# Shaping a nanobody against a Euzebyales carrier domain-containing protein

The target, a carrier domain-containing protein from Euzebyales (possibly one domain of it): MTDPSRPSRPDPRIATALRDLFGIPESDLRADAELDADLHLDSLSVVELQVALEESTGVRINPEDPSAIRTLGDLQSVLEAAIATGQPAFPSLKLSEDR

The starting nanobody, numbered sequentially rather than by an antibody scheme: EVQLVESGGGLVQTGGSLRLSCTASGSISRFISMGWYRQVPGTQYELVAGITYSGATVYEDSVKGRFTISRDNAKNTLYLQMNSLKPEDTGMYYCAGRRRGSLARSWGQGTQVTVSS

In silico complex, binder last:
């Protein structure tokens, strides 16, 4: 259990995606931060974040209950579980700079 | 860069309908997300309706059952059908989306929707 009195350090790939896509500084990235209420991410932003994380990790991120992902800590847990299962993600979308 | 151009806004009476169109200067198949946002004066843009690369849709609660988002990849056009309009739907409506690999969303210039009582 992380110390709630100070910011937890999220997975660097999560931190990078949040900074690069949405300009969210690392100082805002507490485990209990709510994606909607605290980080101001709408439903399309969450999909954009999911795609970025699949591309950076190479694994499919496919939660059993998407509504259970309310906080950054929930997202961290889903990412860790996806990496542990190792199911490869072959992007269904193509990046313009990937070849 | 892909340009997005909205059309179809205007003045309409309460209970009326409008159809907004957003035409892209290039292929919209590269967008991982596209949506319609509206700006409430003095606040941030708020997502009204969105569609993802997989075809899944999302709607703000206040517009569910009244608004329908759709897109036609062959025409590079995103649509918003707005029925049963209310005065609180008044605002500037923007088409926006993020193309795969882009660090910034693409935004149109907006189209005004005014619903009179």
């Amino acid at each position: 259990m992380t110390d709630p009195s100070r910011p937890s350090r999220p997975d660097p790939r999560i931190a990078t995606a949040l900074r690069d896509l949405f300009g969210i500084p690392e100082s805002d990235l507490r485990a209990d931060a709510e994606l909607d209420a605290d980080l101001h991410l709408d439903s399309l932003s969450v999909v954009e974040l999911q795609v970025a994380l699949e591309e950076s990790t190479g694994v499919r991120i496919n939660p059993e209950d998407p509504s259970a992902i309310r906080t950054l800590g929930d997202l961290q847990s889903v990412l860790e579980a996806a990496i542990a299962t190792g199911q490869p993600a072959f992007p269904s979308l193509k990046l313009s700079e990937d070849r | 860069e892909v340009q997005l151009v909205e059309s179809g806004g205007g003045l309409v009476q309460t209970g009326g309908s409008l159809r907004l169109s957003c035409t892209a200067s290039g292929s919209i198949s590269r967008f991982i997300s596209m949506g319609w946002y509206r700006q409430v004066p003095g606040t941030q843009y708020e997502l009204v309706a969105g569609i993802t690369y997989s075809g899944a849709t999302v709607y703000e609660d206040s517009v569910k059952g009244r608004f329908t988002i759709s897109r036609d990849n062959a025409k590079n056009t995103l649509y918003l059908q707005m029925n049963s309009l209310k005065p609180e739907d008044t605002g500037m409506y923007y088409c926006a989306g993020r193309r795969r690999g882009s660090l910034a969303r693409s935004w149109g210039q907006g189209t005004q929707v005014t619903v009179s009582s």

All structures and binding outcomes here are computed, and none is measured.

## Mutant 1

What happens when the binder takes p.Gly50Asn and p.Arg105Pro?

Prediction: The modelled interaction gets far weaker. In the starting binder, CDR3's Arg105 forms salt bridges with target Asp42 and Glu48 and a hydrogen bond with Ser45, while CDR2's Gly50 only grazes target Leu44. The mutant cannot be placed reliably. Proline lacks arginine's charge and asparagine may crowd the interface, so either could be responsible.

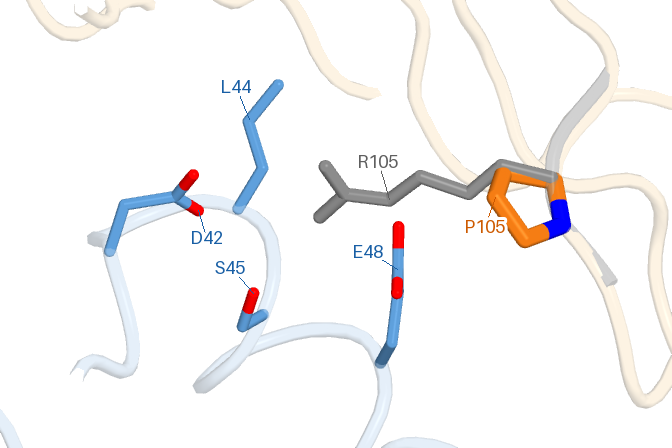
Replacement p.Arg105Pro on the earlier pose, with the old side chain gray, the new one orange, and target Asp42, Leu44, Ser45 and Glu48 blue. Only one of the repeated predictions is pictured each time, with dashes for its possible hydrogen bonds; the text goes by what most predictions agree on, which may be fewer bonds.

## Mutant 2

How does p.Gly50Asn fare alongside p.Arg100Tyr?

Prediction: The pair is predicted to diminish binding sharply, and again no dependable pose emerges. Tyrosine cannot reproduce the salt bridge from CDR3's Arg100 to target Glu55. Suspicion also falls on binder Asn50, shared with mutant 1, though it is never tested alone.

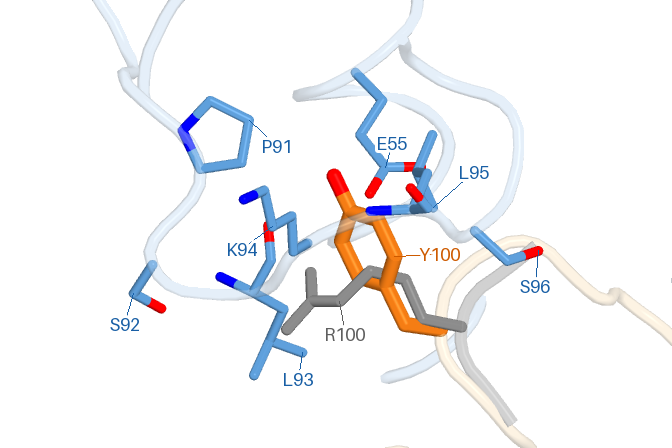
Replacement p.Arg100Tyr on the earlier pose, with target Glu55 and Pro91 through Ser96.

## Mutant 3

What do p.Thr52Gln and p.Gly101Trp do?

Prediction: They are predicted to destabilize the complex. In CDR2, Gln52 rests against target Val47 as threonine does. In CDR3, where Gly101 has no lasting contact, Trp101 lies against target Glu55 and Phe90 and makes a backbone hydrogen bond to Glu55. However, binder Tyr53 leaves target Val51 and binder Arg105 loses its salt bridge to Asp42, which may outweigh the additions.

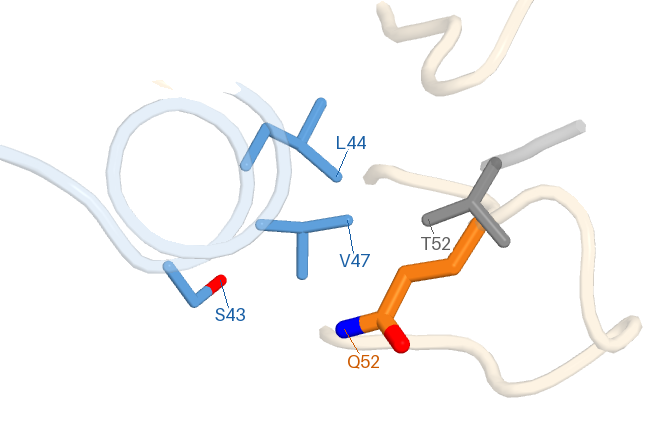
Replacement p.Thr52Gln with target Ser43, Leu44 and Val47.

## Mutant 4

What follows from p.Arg30Phe and p.Gly35Glu in CDR1?

Prediction: The result is a predicted loss. Binder position 30 has no stable contact either way. Glu35 presses on target Leu44, which glycine only brushes, and burying a charge against leucine is probably costly. The binder shifts, gaining contacts that include target Asp20 and Phe22, but its Ile32 leaves target Glu48 and Val51, and its framework Tyr37 loses a hydrogen bond to Asp42.

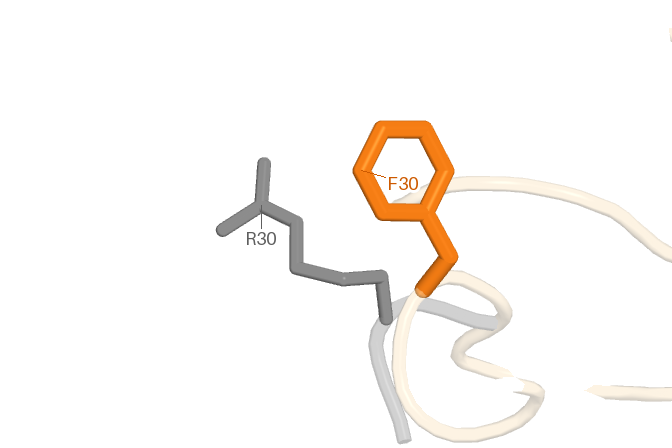
Replacement p.Arg30Phe, with the old binder on the new pose and no target residue near enough to draw.

## Mutant 5

How does the complex respond to p.Ser33Gln and p.Gly101Asn?

Prediction: The modelled interaction gets weaker. CDR1's Ser33 nestles against target Leu44 and Glu48 and hydrogen-bonds to the latter. Gln33 keeps that bond and adds one to target Ser45, while Asn101 bonds backbone to backbone with target Asp20 and Leu21. Yet the binder moves, separating its Ile32 from target Val51 and its Thr52 from Val47. The extra polar bonds may not repay that lost packing.

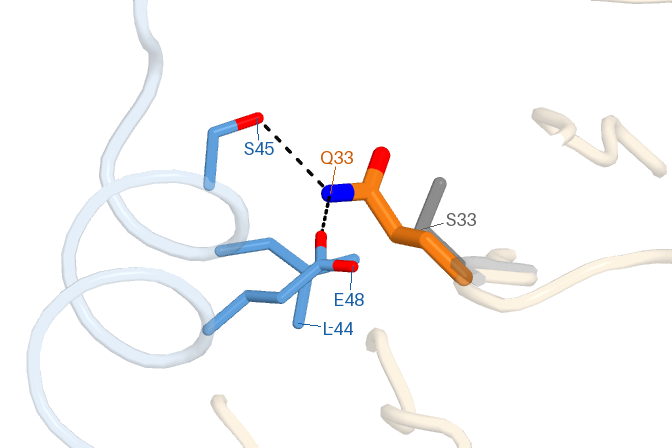
Replacement p.Ser33Gln with target Leu44, Ser45 and Glu48, the old binder overlaid on the new pose.

## Mutant 6

What is the effect of p.Ile32Asp and p.Ser102Ala?

Prediction: Predicted binding is about the same. CDR1's Ile32 lies against target Glu48 and Val51, whereas Asp32 puts a like charge near Glu48. CDR3 position 102 skims target Leu21 either way. Target Glu55 trades its salt bridge with binder Arg100 for a hydrogen bond with binder Tyr53, one of several exchanges that may balance out.

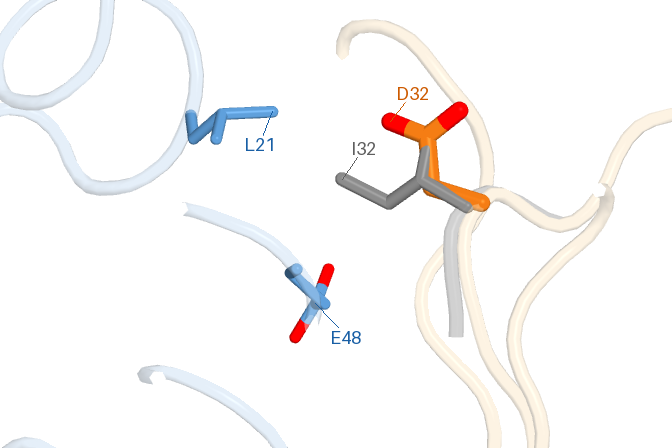
Replacement p.Ile32Asp with target Leu21 and Glu48, the old binder overlaid on the new pose.

## Mutant 7

What comes of p.Ser33Asn with p.Arg105Gln?

Prediction: A large predicted loss follows, so the starting nanobody remains the best design so far. The binder adopts a different pose, in which Asn33 touches target Leu44 but no longer bonds to Glu48. Neutral Gln105 hardly reaches target Asp42, giving up arginine's salt bridges and its bond to Ser45. Both replacements plausibly loosen the hold on this acidic patch.

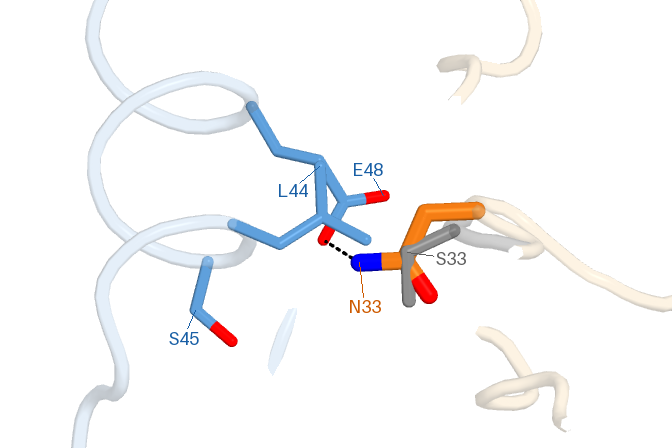
Replacement p.Ser33Asn with target Leu44, Ser45 and Glu48, the old binder overlaid on the new pose.

## Mutant 8

How do p.Ile32Asn and p.Ser102Arg fare?

Prediction: They are predicted to boost binding, and both carry forward into the best design so far. Asn32 exchanges isoleucine's packing for a hydrogen bond to target Glu48, which a neutral amide can donate and a charged aspartate cannot. Arg102 only skims target Leu21 and Phe22.

As the pose shifts, binder Tyr53 moves from target Val51 to a hydrogen bond with Glu55, binder Val58 takes over from Thr52 against target Val47, and binder Arg98 meets target Phe22. Neither replacement can be credited separately.

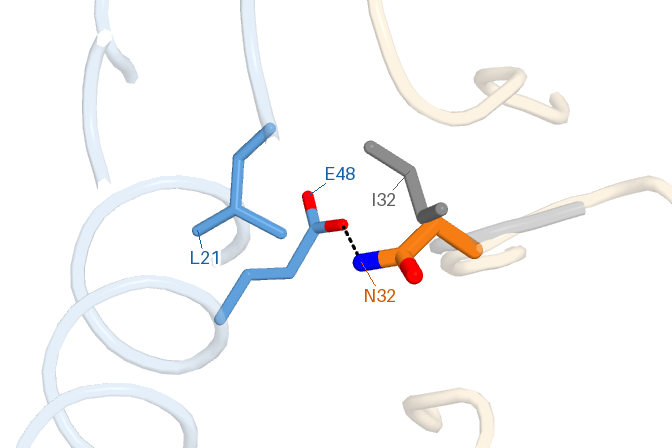
Replacement p.Ile32Asn with target Leu21 and Glu48, the old binder overlaid on the new pose.

## Mutant 9

What happens on adding p.Ser54Ala and p.Ala104Glu?

Prediction: The modelled interaction gets stronger, making this the best design so far, with both replacements kept. CDR2's Ser54 lightly touches target Val51 and Glu55, and Ala54 only Val51. CDR3 position 104 has no persistent contact before or after. Binder Thr52 regains target Val47, but the contacts at the replaced positions do not explain the gain.

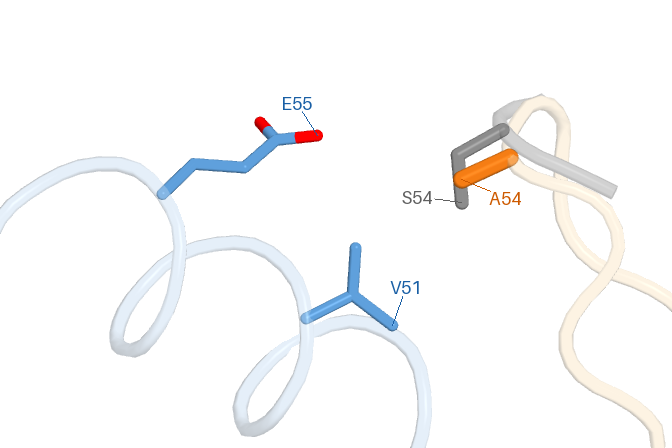
Replacement p.Ser54Ala with target Val51 and Glu55.

## Mutant 10

What do p.Thr52Val and p.Tyr53Lys do in CDR2?

Prediction: Modelled binding holds level, and neither is kept. Valine, similar in shape to threonine, preserves the packing against target Val47 and Glu48. Lys53 loses tyrosine's hydrogen bond to target Glu55 and finds no regular partner despite its complementary charge, suggesting that this bond is dispensable.

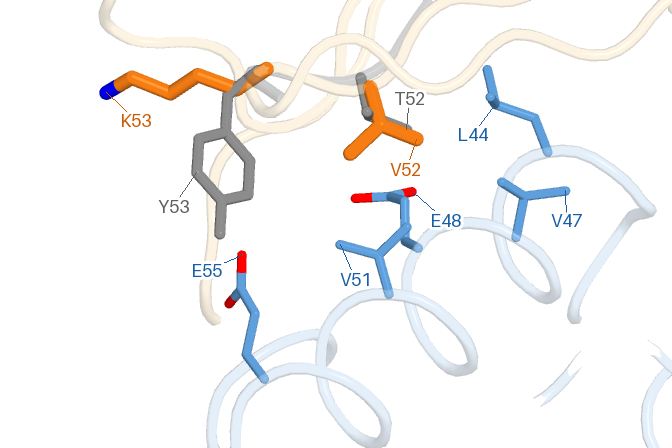
Replacements p.Thr52Val and p.Tyr53Lys with target Leu44, Val47, Glu48, Val51 and Glu55.

## Mutant 11

How does the binder respond to p.Thr57Ile and p.Arg99Tyr?

Prediction: There is no clear predicted gain or loss, and the best design so far stands. CDR2 position 57 makes no sustained contact, and CDR3 position 99 only brushes target Leu21 with either side chain, which may explain their tolerance. Binder Thr52 slips off target Val47 without evident cost.

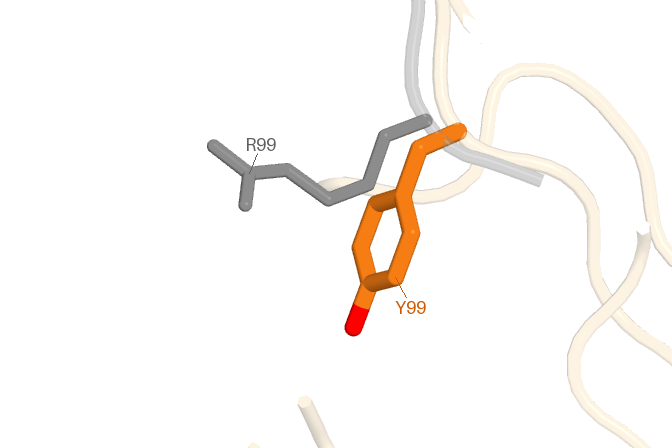
Replacement p.Arg99Tyr, with no target residue near enough to draw.

## Mutant 12

What if p.Arg99Tyr comes with p.Ser29Leu?

Prediction: The complex is predicted to be about as stable, and neither replacement carries forward. CDR1 position 29 does not engage the target as serine or leucine, and Tyr99, like arginine, merely grazes target Leu21. Hydrophobic bulk seems to add little without a surface to cover.

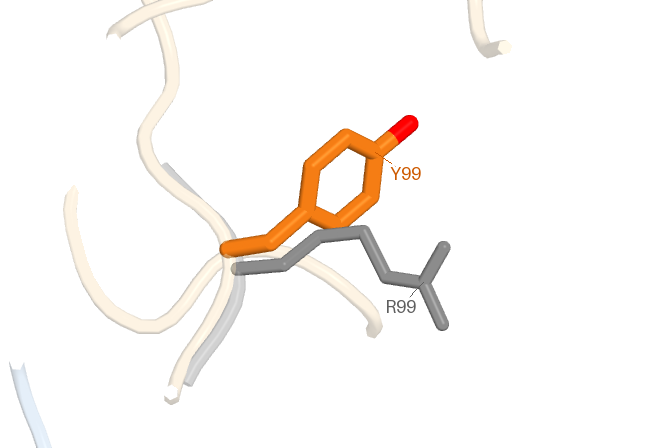
Replacement p.Arg99Tyr in this mutant, with no target residue within drawing range.

## Mutant 13

What is the effect of p.Ile51Val and p.Gly101Ile?

Prediction: The pair is predicted to destabilize the complex greatly. CDR2 position 51 stays marginal to target Leu44. In the best design so far, Gly101 bonds backbone to backbone with target Asp20 and Leu21, but Ile101 keeps only the Leu21 bond. Binder Arg100 also leaves Leu21, and binder Tyr53 releases Glu55. A branched side chain may distort CDR3, although Val51 in the binder could contribute.

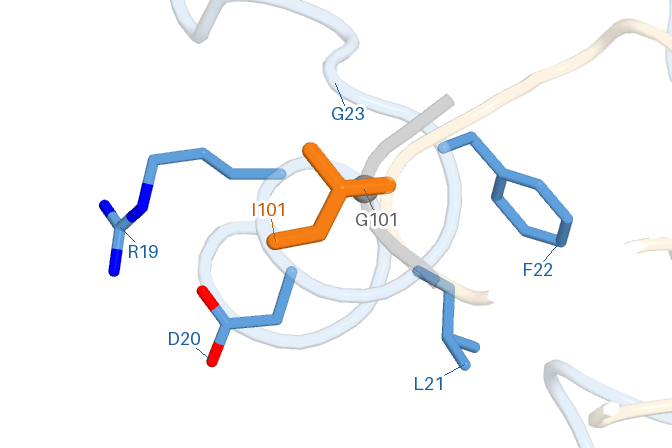
Replacement p.Gly101Ile with target Arg19 through Gly23.

## Mutant 14

What follows from p.Arg99Tyr with p.Gly101Pro?

Prediction: Together they are predicted to diminish binding. Tyr99 again scarcely meets target Leu21, while Pro101 swaps glycine's backbone bonds to target Asp20 and Leu21 for one to Gly23. Because mutants 11 and 12 tolerate Tyr99, the likelier cause is proline, which restricts the backbone and lacks an amide hydrogen.

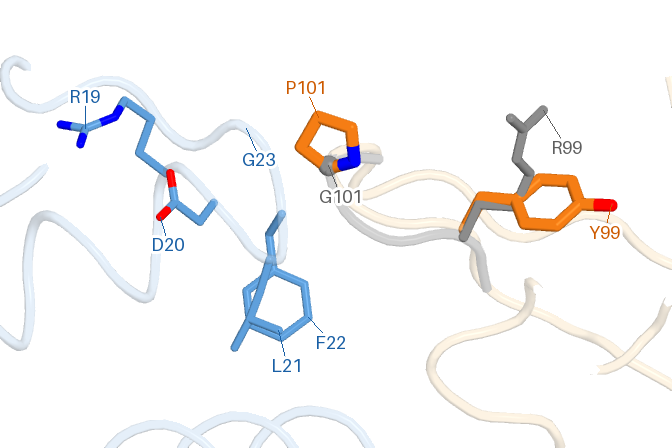
Replacements p.Gly101Pro and p.Arg99Tyr with target Arg19 through Gly23.

## Mutant 15

How do p.Arg98Glu and p.Arg102Ile fare in CDR3?

Prediction: The predicted loss is large, and no trustworthy pose is found. Arg98 links both parts of the site, hydrogen-bonding to the target's Leu21 backbone, lying against Phe22 and forming a salt bridge with Glu48. Glutamate would probably repel Glu48. Arg102 touches the target only faintly, but its replacement removes further positive charge and may also matter.

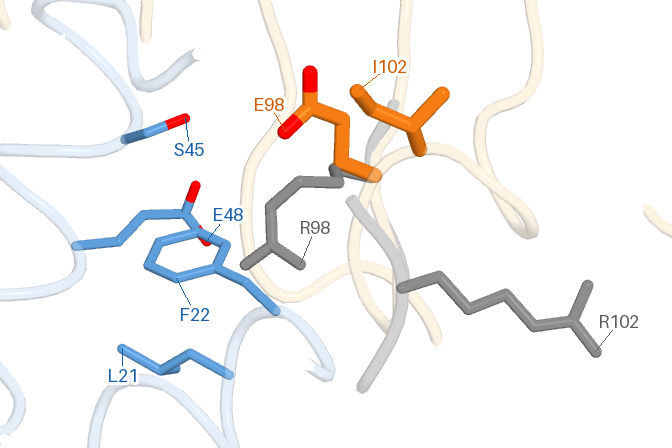
Replacements p.Arg98Glu and p.Arg102Ile on the earlier pose, with target Leu21, Phe22, Ser45 and Glu48.

## Mutant 16

What comes of p.Ser33Val and p.Val58Trp?

Prediction: The modelled interaction gets much weaker. Val33 extends its packing to target Val47 and Val51 but cannot make serine's hydrogen bond to Glu48. CDR2's Trp58 retains target Leu44 and Val47 and adds a bond to Ser43. The pose shifts, binder Asn32 switches from target Glu48 to Glu55, and binder Thr52 loses its hold on Val47 and Glu48. The added bulk may displace better-fitting contacts.

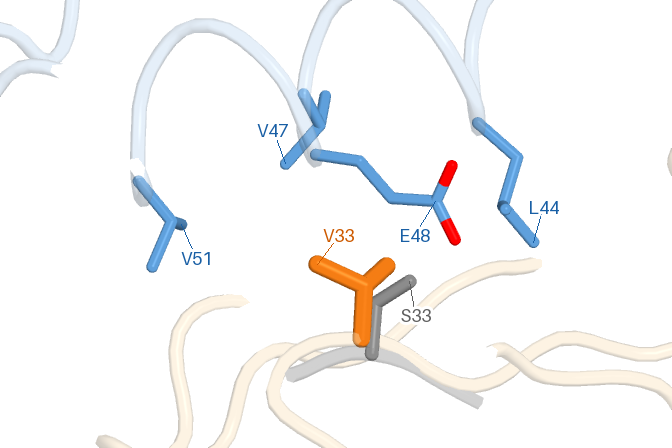
Replacement p.Ser33Val with target Leu44, Val47, Glu48 and Val51, the old binder overlaid on the new pose.

## Mutant 17

What happens with p.Ser33Ala and p.Arg105Asn?

Prediction: This combination is predicted to diminish binding severely. Ala33 still fits against target Leu44 and Glu48 but has no hydroxyl to bond with Glu48. Asn105 offers a hydrogen bond to target Asp42 in place of a salt bridge and loses Ser45. The binder shifts, probably because both polar anchors weaken together.

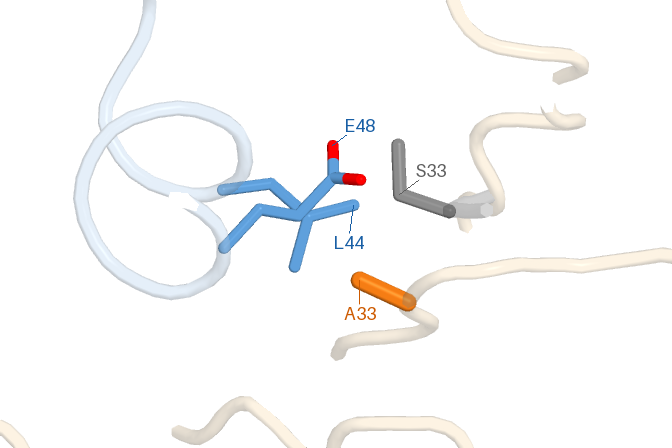
Replacement p.Ser33Ala with target Leu44 and Glu48.

## Mutant 18

What do p.Asn32Trp and p.Arg98Ile do?

Prediction: They bring a steep predicted loss. Trp32 leans on target Leu21 and Glu48 without asparagine's hydrogen bond. Ile98 gives up arginine's links to target Leu21, Phe22 and Glu48 and only grazes Ser45. Binder Tyr53, Arg100 and Arg105 also lose contacts. Surrounding Glu48 with hydrophobic groups in place of polar partners is a plausible cause.

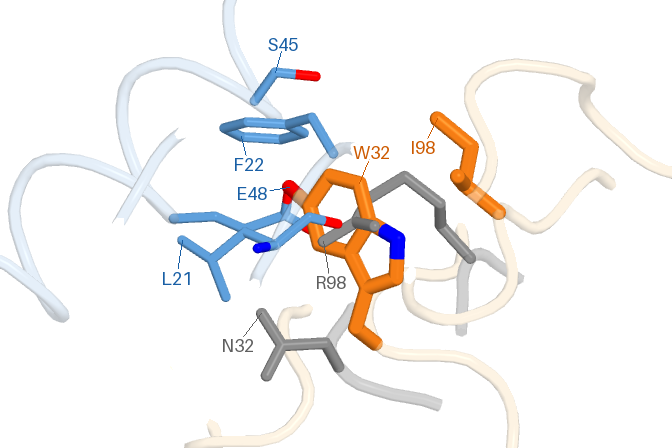
Replacements p.Asn32Trp and p.Arg98Ile with target Leu21, Phe22, Ser45 and Glu48.

## Which design comes out best?

Mutant 9, carrying p.Ile32Asn, p.Ser54Ala, p.Ser102Arg and p.Ala104Glu, is predicted to bind better than the start, with moderate confidence in its modelled interface.

Its sequence: EVQLVESGGGLVQTGGSLRLSCTASGSISRFNSMGWYRQVPGTQYELVAGITYAGATVYEDSVKGRFTISRDNAKNTLYLQMNSLKPEDTGMYYCAGRRRGRLERSWGQGTQVTVSS

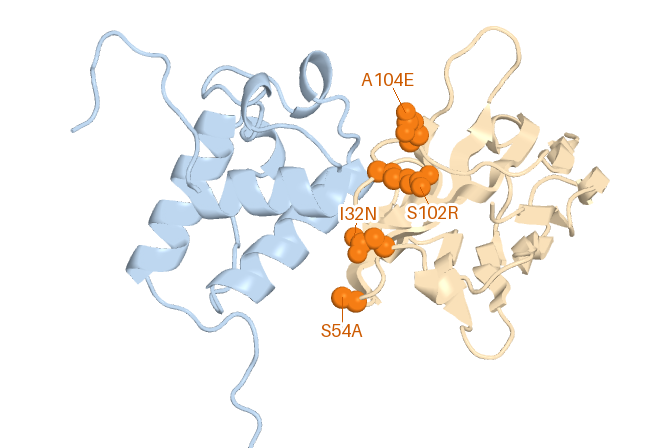
The final complex, with the target pale blue, the binder pale orange and side chains that differ from the start as orange spheres.

## What does this target want from a binder?

Because replacements come in pairs, single-position preferences are inferences. The predictions favor polar partners for the target's acidic patch: binder Asn32, small hydroxyl-bearing Ser33 and positive Arg98 around Glu48, with binder Tyr37 and Arg105 at Asp42. They also favor a flexible glycine at binder position 101, pairing with the backbone of target Asp20 and Leu21. Nearby, binder Arg100 rests on target Leu21, and binder Leu103 on Phe22 and His40.

Modest side chains at binder Leu47, Thr52 and Val58 cover the target's hydrophobic Leu44 and Val47, and valine also serves at 52. Binder positions 29, 53, 57 and 99 appear tolerant of the replacements tried.

The predictions disfavor designs that remove binder Arg98 or Arg105, replace Ser33, or put larger residues at Gly35, Gly50 or Gly101. They also disfavor extra packing that comes at the expense of the polar bonds to target Glu48.